Mutations in a minibinder against a Nitrospirota GAF domain-containing protein

Target sequence: MRRDTAELNVIYEISKLLGSSLDIHRTLKMTMKFLCVFLDLKRATVALMEDSELVVRAAHGLSRGEIELGRYKKGEGVMGQVAKSGYPIVIPNIKDEPFFLNKTGARPDIGNEDVAFLCVPVKFGREILGVLSVDRPLESKGISLDDDLRLLKIVSALIAQAVRLHGQVQQEK

Starting binder sequence: SRALEELERLIREAGKRNGILAAIIAALVEFQRERVRSPEAYERWLENAIEALREFEEEERRRR

The site is a largely helical surface of the target, with a hydrophobic patch formed by Met30, Phe34, Leu35, Phe38, Leu39, Leu151 and Leu158, and with Arg26, Thr27 and Asp147 at its margins. The 64-residue binder meets it mainly through helices 2 and 3. Nothing here is measured: all structures and all effects on binding are computed. Each variant is made from the reference, meaning the best design so far, and compared with it. Residues belong to the binder unless assigned to the target.

1. The p.Ala23Gly variant is predicted to bind more weakly than the reference, here the starting design. Ala23, in helix 2, rests against target Leu158, which glycine only grazes, and Ile20 also loses target Leu158 and Gln161. The methyl group probably both fills space and steadies the helix. Ala23 stays.

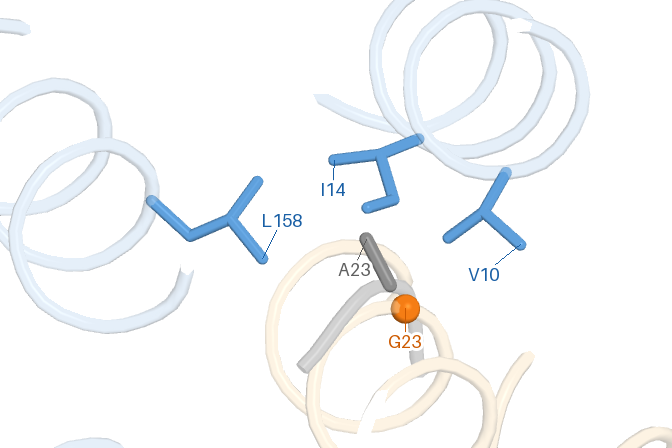
Close-up of p.Ala23Gly near target Val10, Ile14 and Leu158, with the old side chain gray, the new one orange and target residues blue. Throughout, dashed lines are the polar contacts of just the one model drawn; the discussion ignores those that don't recur across predictions.

2. With p.Ser38Asp, predicted binding improves relative to the reference. Neither serine nor aspartate at this loop position makes a steady contact with the target, so the interface does not explain the gain. Aspartate might stabilize the start of the following helix. This variant becomes the reference.

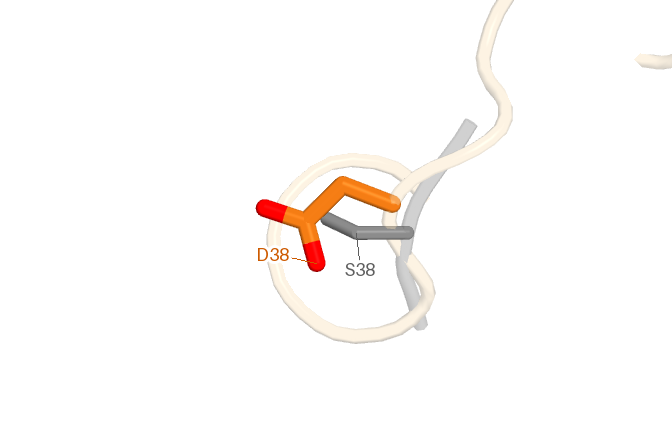
Close-up of p.Ser38Asp, with no target residue near enough to be drawn.

3. The variant combining p.Gln32Trp and p.Glu60Tyr is modelled as a severely compromised binder, with no reliable placement on the target. In the reference, Gln32 in helix 2 hydrogen-bonds to the backbone of target Phe38 and touches target Leu39, while Glu60 in helix 3 forms a salt bridge with target Arg26. Added bulk, lost charge or both could be responsible. Neither mutation is kept.

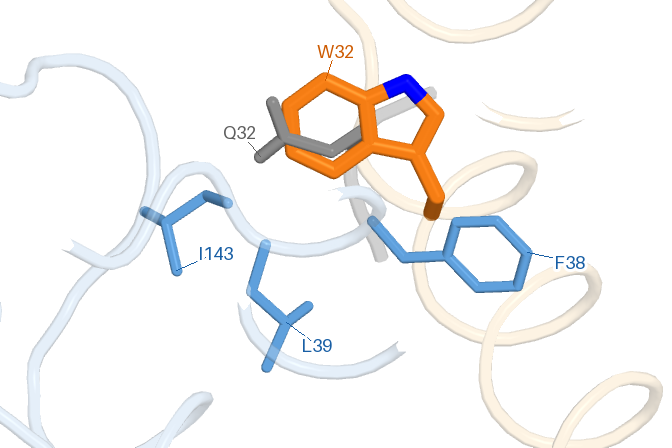
Close-up of p.Gln32Trp with target Phe38, Leu39 and Ile143.

4. For p.Ala27Leu, the computed call is no appreciable difference. Leucine in helix 2 settles against target Leu151 and Ile154, which alanine scarcely reaches. Ile20 gains contact with target Ser15 and Arg35 pairs with target Asp148, but Trp45 loses its packing against target Phe38. These gains and losses may cancel, and the reference stands.

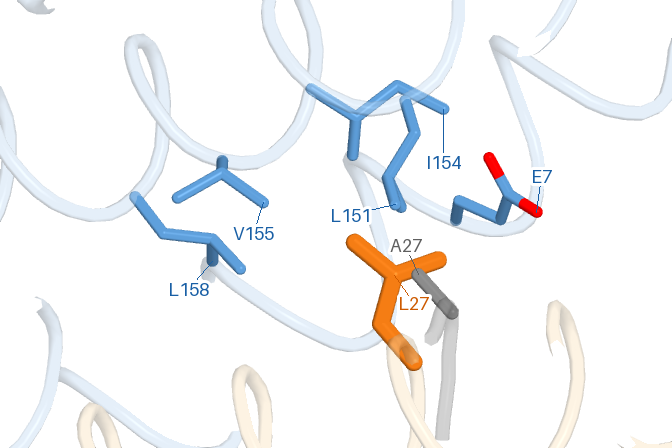
Close-up of p.Ala27Leu with target Leu151, Ile154, Val155 and Leu158.

5. Where p.Leu53His is made, predicted affinity falls steeply, and the binder cannot be positioned with confidence. Leu53 in helix 3 lies against target Phe34 and Phe38. A polar imidazole is probably a poor substitute for an aliphatic side chain beside these rings. Leucine is retained.

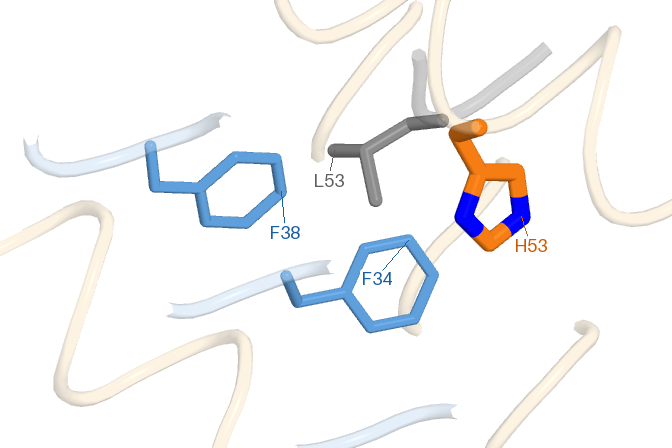
Close-up of p.Leu53His with target Phe34 and Phe38.

6. The p.Leu21Asn variant is expected to bind far more weakly than the reference. Leu21 in helix 2 spans target Met30 and Phe34, whereas asparagine keeps only the phenylalanine. The binder shifts: Ala23 and Ile24 meet target Glu13, Asn18 loses its hydrogen bond to target Thr27, and Ile20 leaves target Leu158 and Gln161. Leucine seems to hold this end of the helix in place, and it stays.

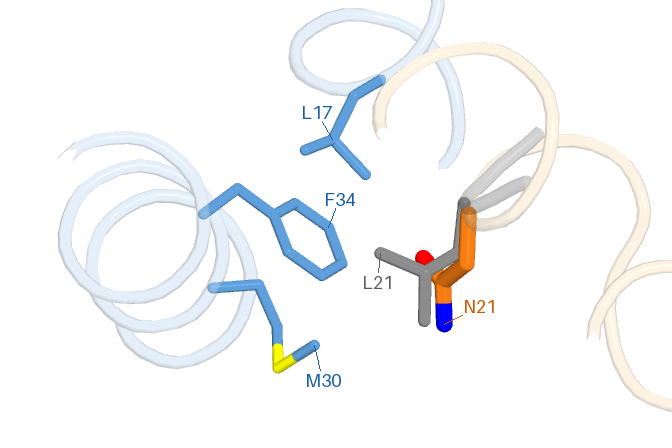
Close-up of p.Leu21Asn with target Leu17, Met30 and Phe34, the old binder laid onto the new pose.

7. With p.Glu59Phe, modelled binding deteriorates sharply. Glu59 in helix 3 forms a salt bridge with target Arg26, while phenylalanine finds no lasting partner. Elsewhere, Arg35 gains target Asp148, Ala52 gains target Phe34, and Val29 loses target Phe38. The missing charge pair is the likeliest cause, and the mutation is discarded.

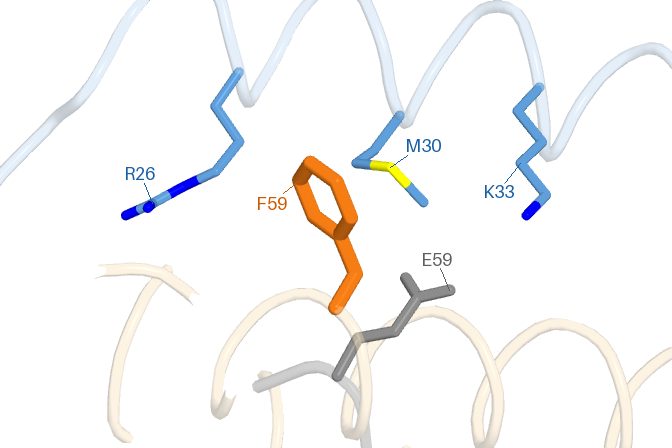
Close-up of p.Glu59Phe with target Arg26, Met30 and Lys33.

8. Variant p.Glu60Gln is predicted to be a greatly weakened binder. Glutamine has nearly the shape of glutamate and still hydrogen-bonds to target Arg26, but it cannot form the salt bridge. Contacts at Arg35, Ala52 and Val29 change as in variant 7. So conservative a substitution suggests that the negative charge itself matters, and Glu60 remains.

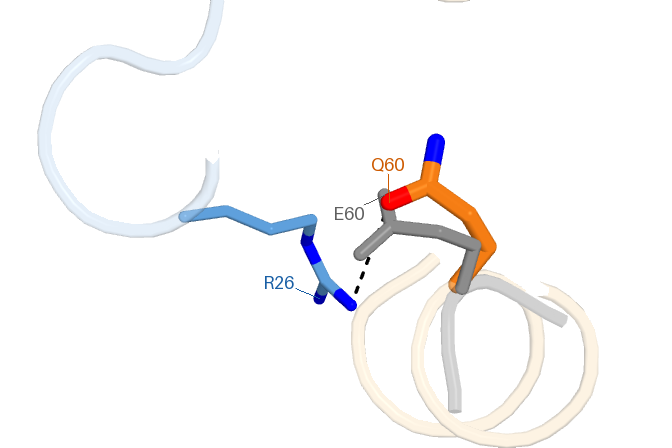
Close-up of p.Glu60Gln with target Arg26, the old binder laid onto the new pose.

9. For p.Leu28Tyr with p.Phe31Gln, the computed call is far worse, and no dependable binding arrangement emerges. Both positions are in helix 2. Leu28 nestles among target Phe34, Leu35, Phe38, Leu39 and Leu151, and Phe31 covers target Leu39, Asp147 and Leu151. Tyrosine may crowd the pocket and glutamine may shield the leucines poorly, but the effects cannot be separated. Both are dropped.

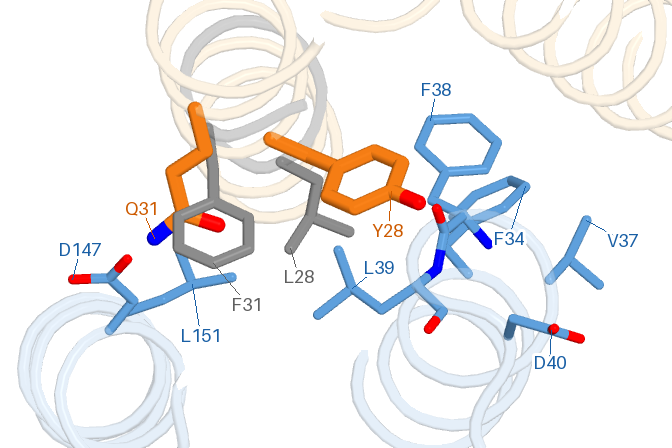
Close-up of p.Leu28Tyr and p.Phe31Gln with target Phe34, Phe38, Leu39, Asp147 and Leu151, the variant laid onto the earlier design's pose.

10. Where p.Leu21Ala and p.Glu59Thr are made together, expected affinity drops heavily and the binder's placement becomes uncertain. Alanine lacks the reach of leucine toward target Met30 and Phe34, and threonine lacks the charge that pairs with target Arg26. Both positions are sensitive in variants 6 and 7, so either could contribute. The reference is unchanged.

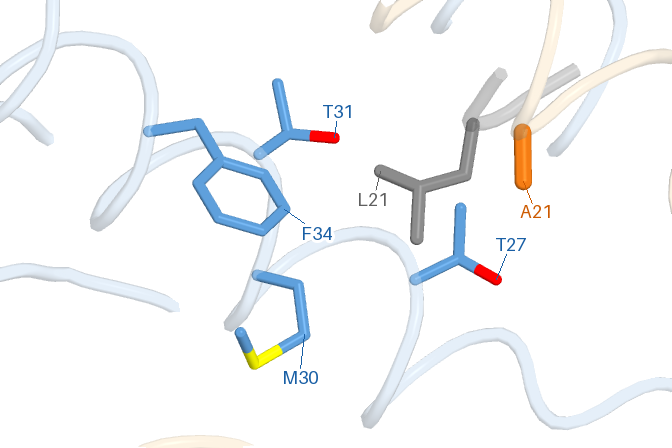
Close-up of p.Leu21Ala with target Thr27, Met30, Thr31 and Phe34, the variant laid onto the earlier design's pose.

11. The p.Ile25Phe variant is predicted to bind much more weakly than the reference, and it yields no trustworthy complex. Ile25 in helix 2 contacts target Phe34 and Phe38. Phenylalanine is also hydrophobic, so the likely difficulty is fitting a large, rigid ring beside those of the target. It is not adopted.

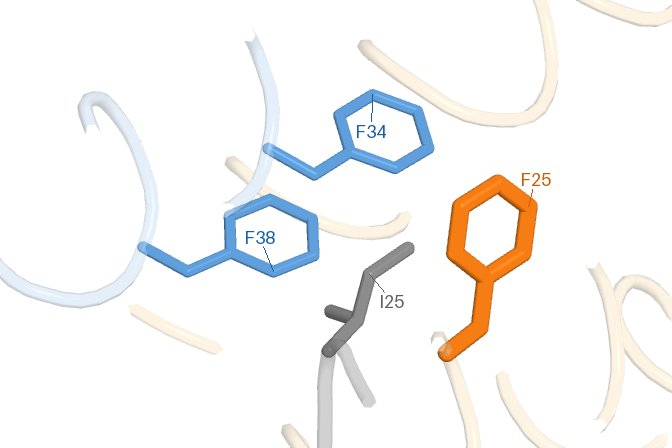
Close-up of p.Ile25Phe with target Phe34 and Phe38.

12. With p.Leu28Trp and p.Gln32Asn, computed binding deteriorates greatly, leaving the binder without a well-defined position. Tryptophan may overfill the pocket around Leu28, as proposed for tyrosine, and asparagine may be too short to reach the backbone of target Phe38. Neither mutation is tested alone, and neither is kept.

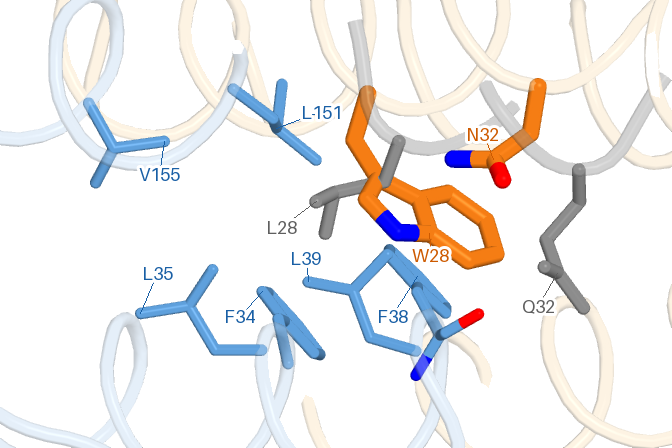
Close-up of p.Leu28Trp and p.Gln32Asn with target Phe34, Leu35, Phe38, Leu39, Leu151 and Val155.

13. Variant p.Asn18Asp is modelled as an improved binder. Asn18, in the loop before helix 2, hydrogen-bonds to target Thr27. The binder shifts, and aspartate keeps that bond, adds one to target Ser21 and sits closely against both residues. A carboxylate is a good acceptor for hydroxyl groups, which plausibly explains the gain. This variant, which also carries Asp38, becomes the reference.

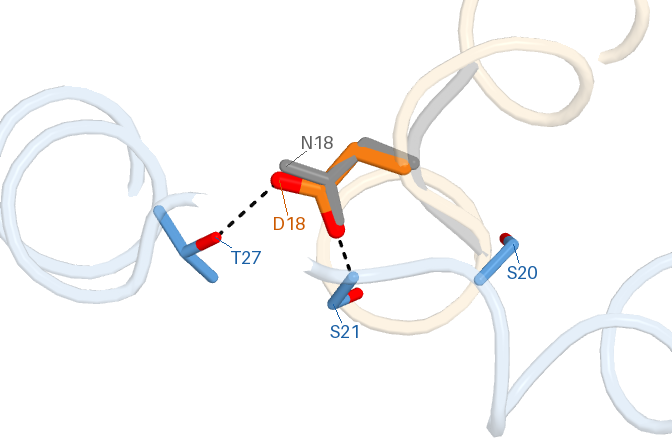
Close-up of p.Asn18Asp with target Ser20, Ser21 and Thr27, the old binder laid onto the new pose.

14. For p.Gly15Ser with p.Ile25Leu, the predicted call is essentially no difference. Position 15, in helix 1, trades faint contact with target Leu17 and Ser20 for faint contact with target Leu18. Leu25 meets target Phe34 and Phe38 as isoleucine does, suggesting that a similarly sized aliphatic residue fits. Glu59 gains a salt bridge with target Lys33, while Ile20 loses target Gln161 and Val29 loses target Phe38. The reference stands.

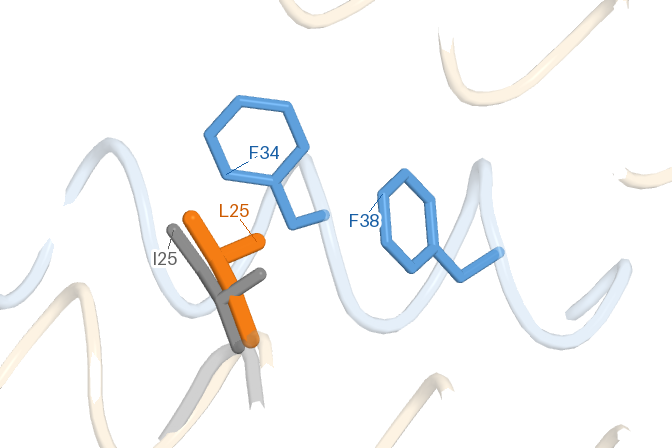
Close-up of p.Ile25Leu with target Phe34 and Phe38.

15. Where p.Leu21Tyr is made, modelled affinity falls a long way, and no convincing bound arrangement is found. Tyrosine is larger than leucine and carries a hydroxyl. Together with the asparagine and alanine variants, this suggests that the space beside target Met30 and Phe34 needs a medium-sized nonpolar side chain. Leu21 is retained.

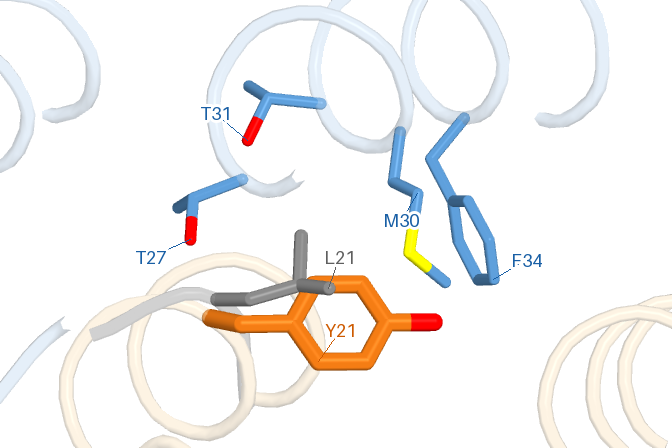
Close-up of p.Leu21Tyr with target Thr27, Met30, Thr31 and Phe34.

16. The variant carrying p.Ile24Phe and p.Ala52Leu is expected to bind far more weakly than the reference. Phe24 in helix 2 keeps target Thr31, Val155 and Leu158 and adds target Ile159. Leu52 in helix 3 presses against target Phe34, Val37 and Phe38, which alanine only brushes. However, Ile20 and Ala23 both leave target Leu158, and Ile20 exchanges target Gln161 for Thr27. Extra bulk at either position may pry neighboring residues away. Both mutations are dropped.

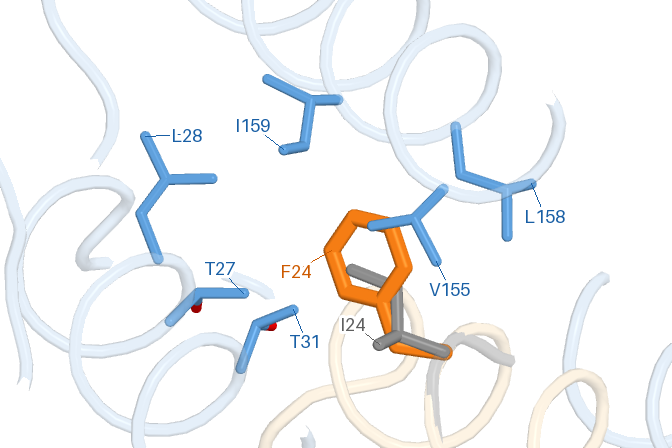
Close-up of p.Ile24Phe with target Thr31, Val155, Leu158 and Ile159.

17. With p.Glu60His, predicted binding deteriorates severely. Histidine touches and hydrogen-bonds to target Arg26, but the salt bridge is gone, and Glu59 switches from target Arg26 to Lys33. Val29 and Gln32 also lose their contacts with target Phe38. As with glutamine, a hydrogen bond appears unable to replace the charge. Glu60 stays.

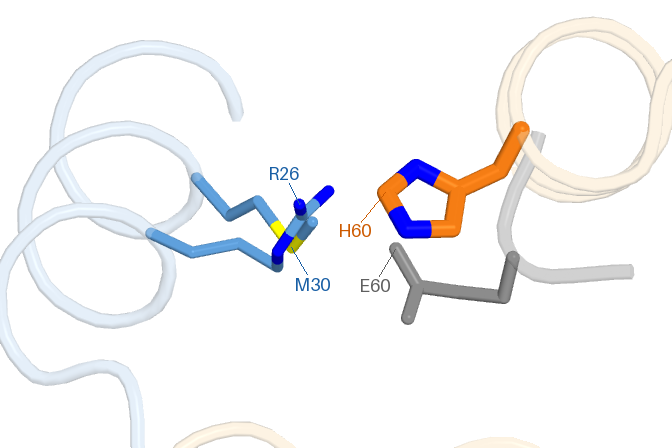
Close-up of p.Glu60His with target Arg26 and Met30.

18. The variant combining p.Ile25Leu and p.Phe31Tyr is computed to be an improved binder. Leu25 keeps target Phe34 and Phe38, though Val29 loses the latter. Tyr31 preserves the ring contacts with target Leu39, Asp147 and Leu151 and adds hydrogen bonds to the side chain and backbone of target Asp148. Since Leu25 brings no gain in variant 14, the new hydroxyl is the likelier cause, although neither mutation is tested alone. Both enter the new reference.

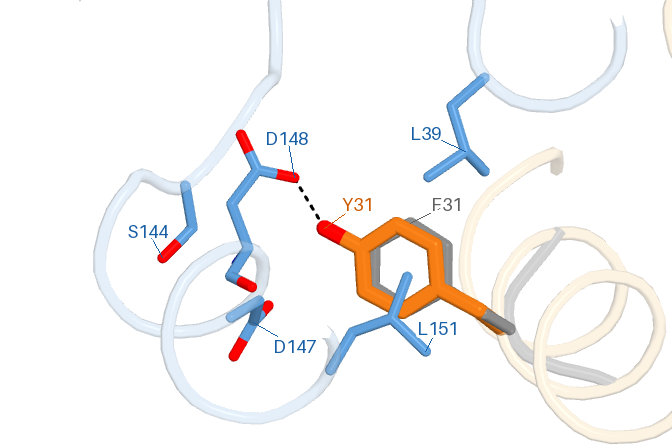
Close-up of p.Phe31Tyr with target Leu39, Ser144, Asp147, Asp148 and Leu151, the old binder laid onto the new pose.

19. For p.Gly15Leu with p.Lys16Arg, the modelled call is far worse. Neither helix 1 position steadily contacts the target in the reference. Leu15 now meets target Ser15, while Arg16 stays unengaged. The binder shifts, bringing Glu8 to target Leu8, Arg12 into a salt bridge with target Glu7, and Gly19 into a backbone hydrogen bond with target Ser20. These added contacts do not explain the loss, though the new position may be less favorable overall. Neither mutation is kept.

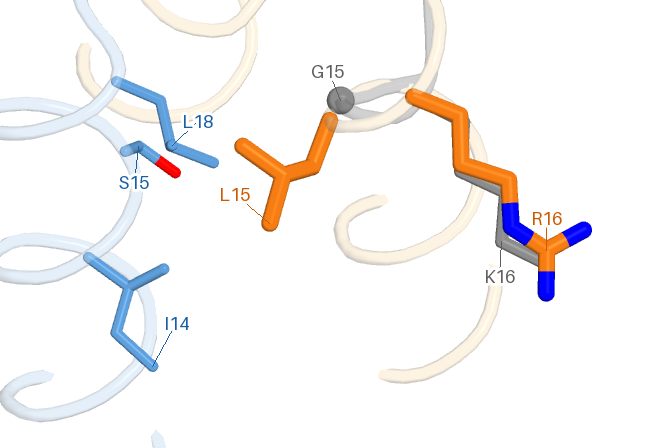
Close-up of p.Gly15Leu and p.Lys16Arg with target Ile14, Ser15 and Leu18, the old binder laid onto the new pose.

The best design overall is variant 18, carrying p.Asn18Asp, p.Ile25Leu, p.Phe31Tyr and p.Ser38Asp. It is predicted to bind far better than the starting design, and its interface is modelled with confidence.

Final binder sequence: SRALEELERLIREAGKRDGILAAILAALVEYQRERVRDPEAYERWLENAIEALREFEEEERRRR

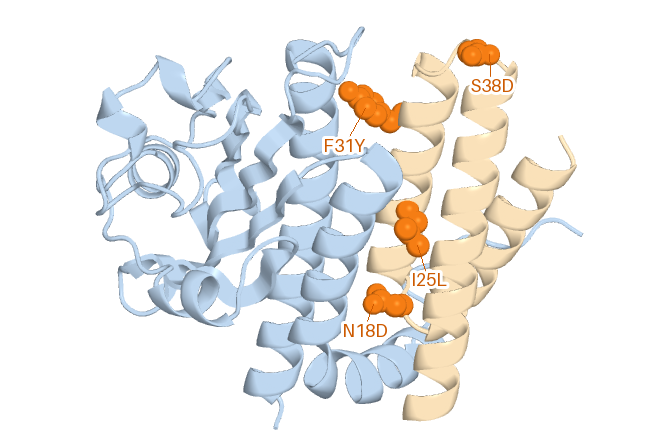
The whole final complex, with the target pale blue, the binder pale orange and the side chains that differ from the start shown as orange spheres.

Against this target, the predictions favor a closely fitted aliphatic core. Leu21, Leu25 (or isoleucine), Leu28 and Leu53 surround target Phe34 and Phe38, supported by Trp45, Ala49 and Phe56, while Ile20, Ala23 and Ile24 cover target Leu158. At the margins, they favor polar groups with specific partners: glutamates at 59 and 60 for target Arg26, Asp18 for target Thr27, and probably Tyr31 for target Asp148, with Gln32 left to bond to the backbone of target Phe38. Asp38 is also favored, without a direct contact.

The predictions argue against aromatic rings at 21 and 25, polar residues at 21 and 53, glycine at 23 and loss of charge at 59 or 60. Paired mutations suggest, less firmly, avoiding extra bulk at 15, 24, 28, 32 and 52. Throughout, they favor preserving the existing fit over enlarging side chains to gain contact.